User: Here is the target, the Defence against restriction A C-terminal domain-containing protein from Eubacteriales: MGFEDMRYYSTQRPITPGSFPKPEGNTIEQIVNFPAKTYVDEIWKQAWGYIDYEKPLSEKDASDYELTQGGAYH

And the starting antibody Fv: VH: QVQLQQSGPEVVKPGASVKMSCKASGYTVDNIFIHWVRQKPGQGLDWIGYILLNHDLTDYDEKFKGKATLTSDTSTSTAYMELSSLRSEDTAVYYCARSAQIEELNTIIDYWGQGTLVTVSS VL: DIVMTQSPDSLAVSLGERVTMNCKSSQSLLIRGSKKSFLAWYQQKPGQSPKLLIYWASTRASGVPDRFSGSGSGTDFTLTISSVQAEDVAVYYCQQLYLGYTFGGGTKLEIK

The two are predicted to dock like this:
């Protein structure tokens, strides 16, 4: 049970309504914006915040919305 | 005390552009979203877009892309909206409003300016 | 695209009456882990700017009188004024804050 594998970081902008995909059959579990753009060790990038989904996004959806999966570098 | 002061009313002819301002003051956080909302006479509220002050990050409702352009001046904490190619149906009050970044979701619009009336008449 | 539908379009009540108005979204506004529905209510008095009343469906904004309450989750939401006062004459708007910033069409409250 690794929520980090279903956690997606927004690297280009704060997470706002409409800035993230909602694929059919998936559910958003949590949205967190950081107080400031913050370096995130597990993705080796700065991010504005993250979204937790019930299921992983497709690589296309993640790429199209400039989201970086939290477990990508393990 | 948070305040949003908008520029005065504008009367313009069809085809013209107008640029209005929204000066934010009295806040203590660095990341402020300035939203813009249109209200045509006797009608409801239409969200136009936002700009994140200090970062010039923007987002627009699809129907206002190409119509509205949002910019800001960080040194004066002022957001601007330019509306282009104005037509009579663009006559409306245009509000700015703010939301502040919070831990969960920075979408709550908690303060509104007084509105700027734009009248487009031939 | 989320469609927000408010009902009724208008209503007129006597001072002190309980008022209920409805807002329905075409999609769920619930973020499951946080258990928050991303819906806000605004009051716009004649000649004034909108003012925030309720956010997350049921949380009153600072300075809003206790007679205002919000309820509902997911797709069906209600704003209630427990005892209407003269100063409550306004148009009330709901807004979704989940996949955009869509407002409902508004409900106009009048005193008869």

How does it sit?

Model: All structures and binding effects here are computed, not measured. Numbering runs sequentially along the heavy chain (HC) and light chain (LC).

CDR-H1 and CDR-H2 cover the target's R13, P14, T16 and W48. CDR-H3 reaches its P17 and the strand bearing I31 and N33. CDR-L1 lies along target residues T27 to I31, while CDR-L3 meets P17, F20, K22 and I28.

User: In CDR-H3, HC L105 rests against target I31. Is L to H at position 105 predicted to be neutral for binding?

Model: Yes, neutral, so the start remains the running best. H105 also rests on I31, suggesting that this contact tolerates a more polar side chain.

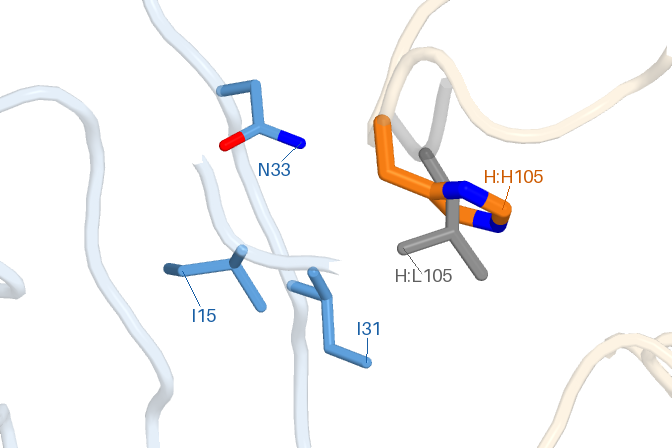
HC L to H at position 105, with the old side chain gray, the new one orange, and target I15, I31 and N33 blue. Dashes in these pictures mark polar contacts in a single prediction; the text goes by what most predictions agree on, which may be fewer bonds.

User: LC Y101, in CDR-L3, lies against target P17. Quick check on Y to V at position 101: predicted gain, loss or wash?

Model: Loss. The candidate has no reliable pose to inspect. Aromatic rings stack well on proline, and valine is probably too short to substitute.

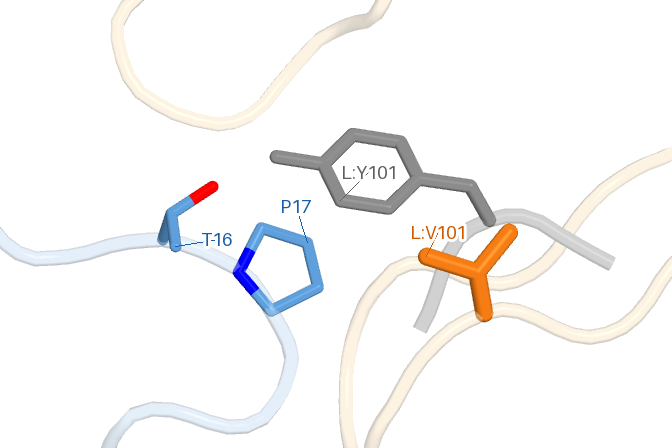
LC Y to V at position 101, with target T16 and P17.

User: In CDR-L1, LC R32 contacts target T27, forms salt bridges with E29 and E54, and shares a backbone hydrogen bond with I28. Does R to L at position 32 undermine predicted binding?

Model: No, it keeps pace, though it isn't adopted. L32 only grazes T27 and I28, and LC G33 shifts its backbone bond from target E29 to I28. The salt bridges apparently add little, perhaps because water competes for the charges.

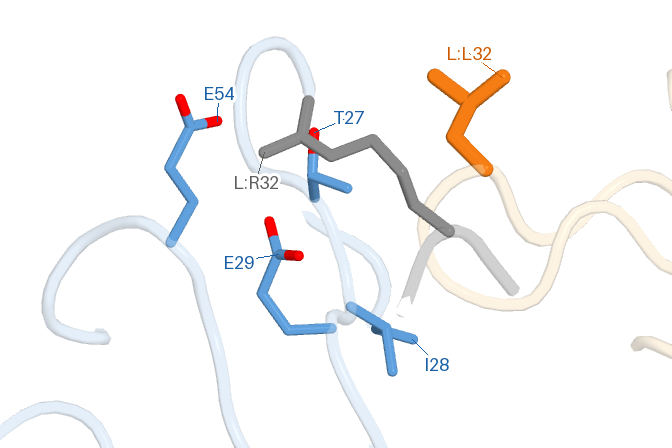
LC R to L at position 32, with target T27, I28, E29 and E54.

User: HC L57, in CDR-H2, nestles against target R13 and W48. Rate L to Y at position 57: predicted to help, hurt or be neutral?

Model: It hurts. Y57 keeps R13 but loses W48, and LC R32 loses its backbone bond to target I28. The larger ring may fit this spot less well.

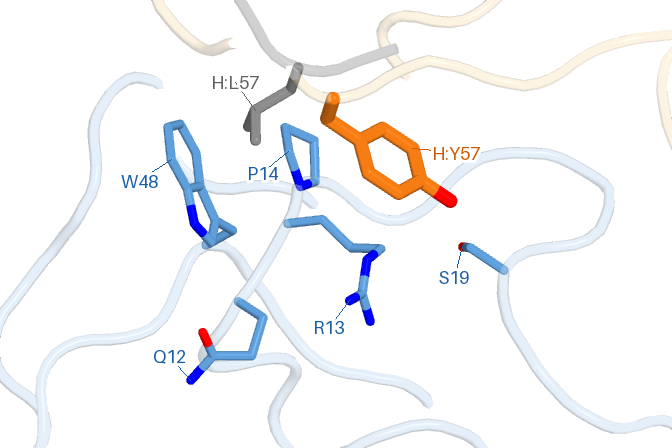
HC L to Y at position 57, with target Q12, R13, P14, S19 and W48.

User: LC L97, in CDR-L3, only brushes target P17. Would you expect L to A at position 97 to destabilise the complex?

Model: No, predicted stability stays about the same, and L97 is retained. A97 also brushes P17, while HC L105 gains contact with target T16, P17 and F20. Leucine's bulk seems dispensable here.

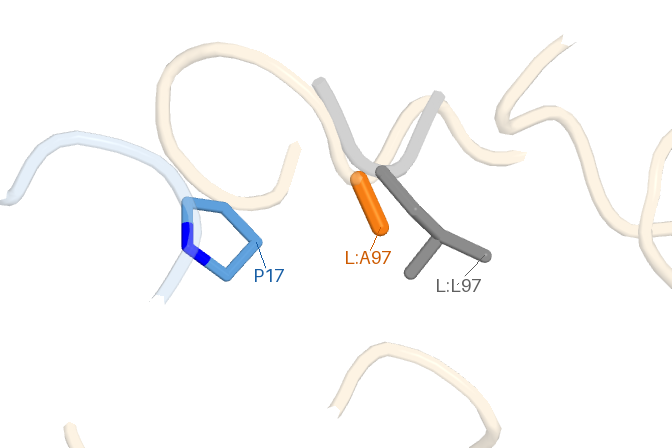
LC L to A at position 97, with target P17.

User: LC S34, in CDR-L1, scarcely reaches target E29. Is S to N at position 34 neutral in the predictions?

Model: Yes, so the running best stands. N34 hydrogen-bonds to the backbone of target I31, but LC R32 loses its bonds to I28 and E54. These changes may offset each other.

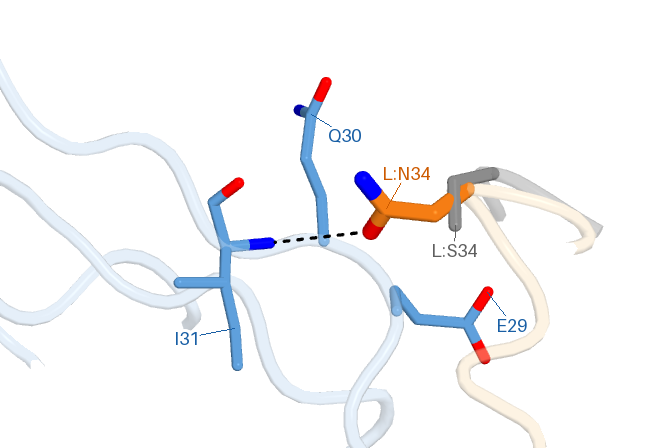
LC S to N at position 34, with target E29, Q30 and I31.

User: HC L52, in CDR-H2, presses on target P14 and W48. For L to Q at position 52, is the forecast a gain, loss or wash?

Model: A loss, with no dependable pose. A polar amide is probably a poor partner for those two largely nonpolar rings.

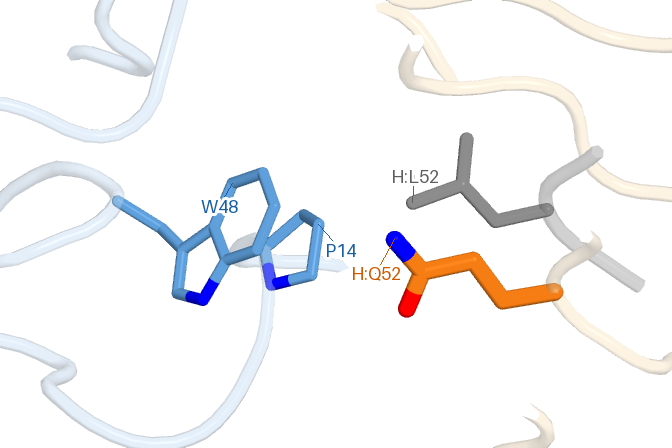
HC L to Q at position 52, with target P14 and W48.

User: LC G33, in CDR-L1, shares a backbone hydrogen bond with target E29. Is G to R at position 33 expected to undermine the running best?

Model: No, it builds on it in the predictions and becomes the running best. R33 keeps that bond, lies along E29 and Q30, and forms salt bridges with target D5 and D52. It plausibly helps by covering surface that glycine leaves bare.

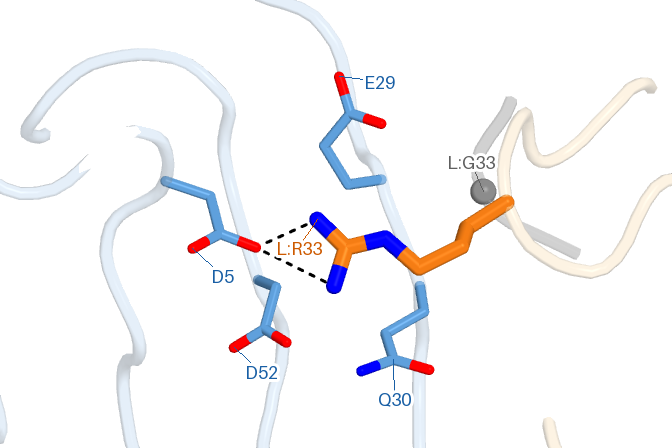
LC G to R at position 33, with target D5, E29, Q30 and D52.

User: HC Y50, in CDR-H2, both leans on target T16 and hydrogen-bonds to it. How does Y to L at position 50 rate for predicted binding?

Model: It hurts badly, and no trustworthy pose emerges. Leucine lacks both the ring and the hydroxyl, so either or both could matter.

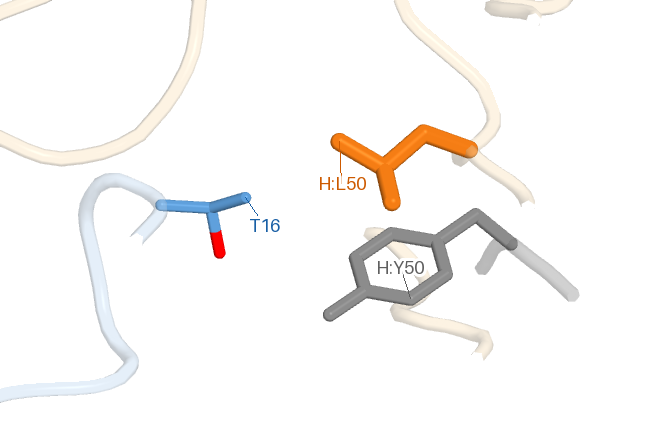
HC Y to L at position 50, with target T16.

User: HC N106, in CDR-H3, now just skims target N33. Would you expect N to P at position 106 to destabilise the complex?

Model: No, the complex is predicted to be stabilised, making this the running best. P106 settles against target T16, and HC E104 gains a backbone hydrogen bond to N33. Proline may hold the loop in a favorable shape.

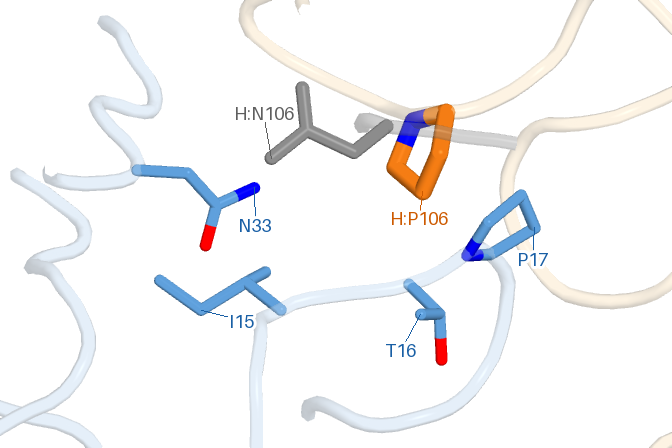
HC N to P at position 106, with target I15, T16, P17 and N33.

User: HC Q101, also in CDR-H3, has no consistent target contact in the running best. Is Q to L at position 101 neutral for computed binding?

Model: No, it's beneficial and is carried forward. L101 tucks against target P14, N33 and W48, and HC N31 regains its hydrogen bond to the backbone of target P35. Leucine likely suits this mostly nonpolar patch better than an amide does.

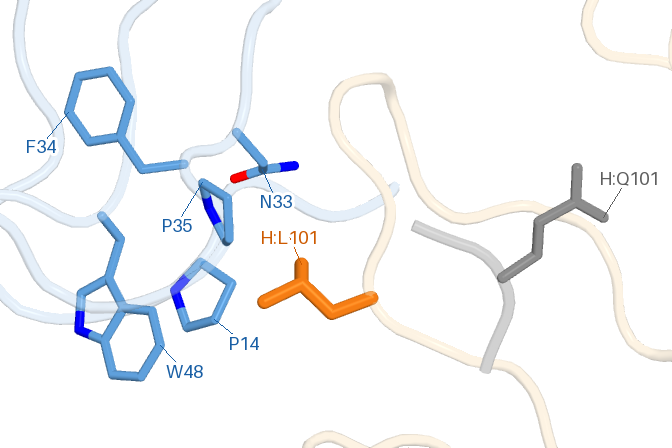
HC Q to L at position 101, with the old binder overlaid on the new pose and target P14, N33, F34, P35 and W48.

User: LC L97 still only grazes target P17. Quick check on L to Y at position 97: predicted gain, loss or wash?

Model: A large loss. Y97 gets no better hold on P17, while HC E104 loses its bond to target N33 and HC L105 leaves I15 and T16. The ring may crowd CDR-H3 out of position.

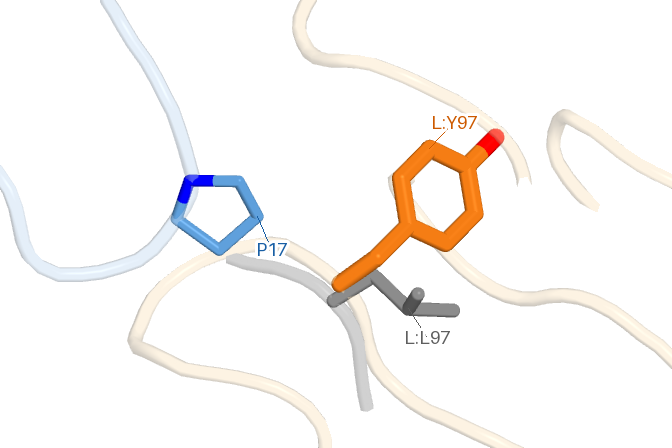
LC L to Y at position 97, with target P17.

User: HC L101 sits against target P14, N33 and W48. Does L to E at position 101 undermine the running best's predicted binding?

Model: Yes, severely. E101 finds no stable contact, and HC N31, E103 and P106 lose theirs with target P35, N33 and T16, respectively. Burying a charge in this patch is probably costly.

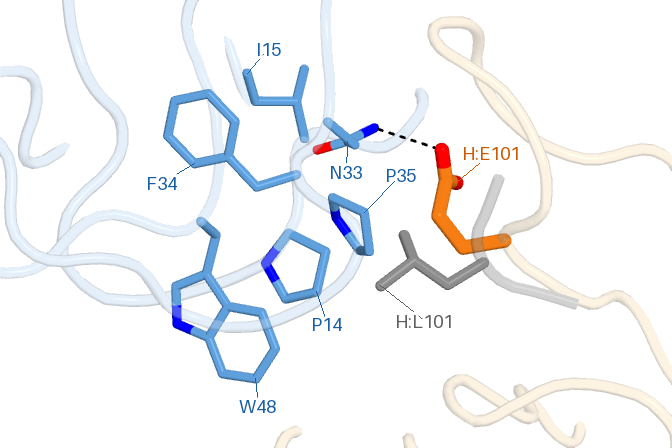
HC L to E at position 101, with target P14, I15, N33, F34, P35 and W48.

User: LC R33 now lies along target E29 and Q30, keeping its backbone bond to E29 but not its salt bridges. Rate R to Q at position 33: predicted to help, hurt or be neutral?

Model: Neutral, so R33 stays. Q33 makes the same contacts, and LC R32 gains packing on E29 and a salt bridge with E54. A long side chain seems to matter more than charge here.

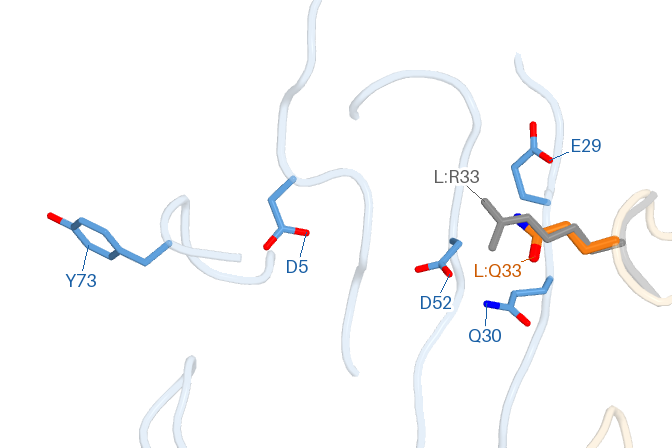
LC R to Q at position 33, with target D5, E29, Q30, D52 and Y73.

User: HC L57 now rests on target R13 alone. Would you expect L to P at position 57 to destabilise the complex?

Model: Yes, the predicted destabilisation is large. P57 touches R13 and P14, and the LC gains contacts, but HC E103 and E104 lose their bonds to target N33 and HC L105 leaves I15. Proline may distort CDR-H2 and shift how the whole Fv sits.

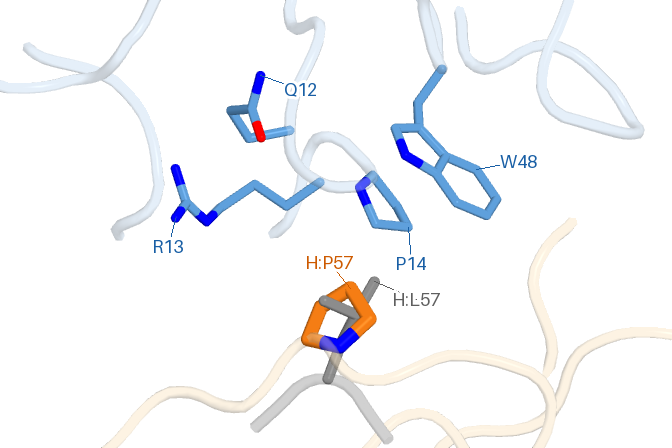
HC L to P at position 57, with target Q12, R13, P14 and W48.

User: Back to LC L97 and its slight contact with target P17. Is L to F at position 97 predicted to be neutral?

Model: No, it's strongly detrimental. F97 hardly meets P17, while HC T58 loses its backbone bond to target R13, and HC E103 and E104 lose theirs to N33. Since tyrosine fares similarly and alanine is tolerated in the starting design, aromatic bulk is the likely problem.

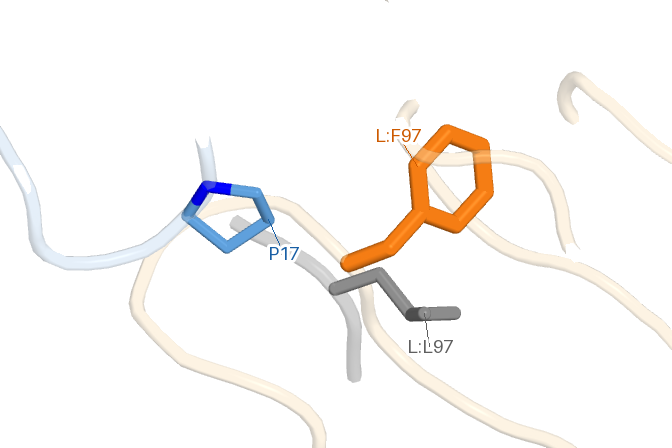
LC L to F at position 97, with target P17.

User: Which design comes out best overall?

Model: The one with three mutations: LC G to R at position 33, HC N to P at position 106, and HC Q to L at position 101. Its interface is confidently modelled, and its predicted binding is far better than the start's.

Its sequence is: VH: QVQLQQSGPEVVKPGASVKMSCKASGYTVDNIFIHWVRQKPGQGLDWIGYILLNHDLTDYDEKFKGKATLTSDTSTSTAYMELSSLRSEDTAVYYCARSALIEELPTIIDYWGQGTLVTVSS VL: DIVMTQSPDSLAVSLGERVTMNCKSSQSLLIRRSKKSFLAWYQQKPGQSPKLLIYWASTRASGVPDRFSGSGSGTDFTLTISSVQAEDVAVYYCQQLYLGYTFGGGTKLEIK

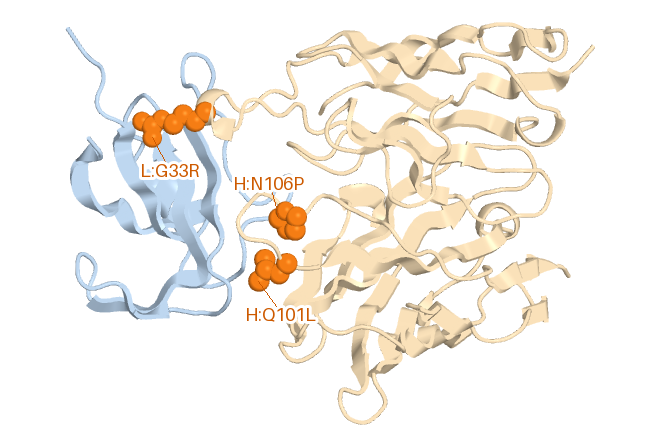
The whole final complex, with the target pale blue, the binder pale orange, and side chains that differ from the start as orange spheres.

User: What does this target want from a binder?

Model: The predictions favor close, mostly nonpolar coverage of the target's R13 to P17 loop and W48. That means leucine at HC 52 and 101 against P14, leucine at HC 57 against R13, tyrosine at HC 50 and proline at HC 106 against T16, and tyrosine at LC 101 against P17.

They also favor backbone hydrogen bonds from CDR-H3 to target N33, and a long side chain, R or Q, at LC 33 along target E29 and Q30. LC 32, LC 34 and HC 105 each tolerate the one substitute tried.

They disfavor polar or acidic replacements for the leucines at HC 52 and 101, smaller aliphatic replacements for those two tyrosines, tyrosine or proline at HC 57, and aromatic rings at LC 97.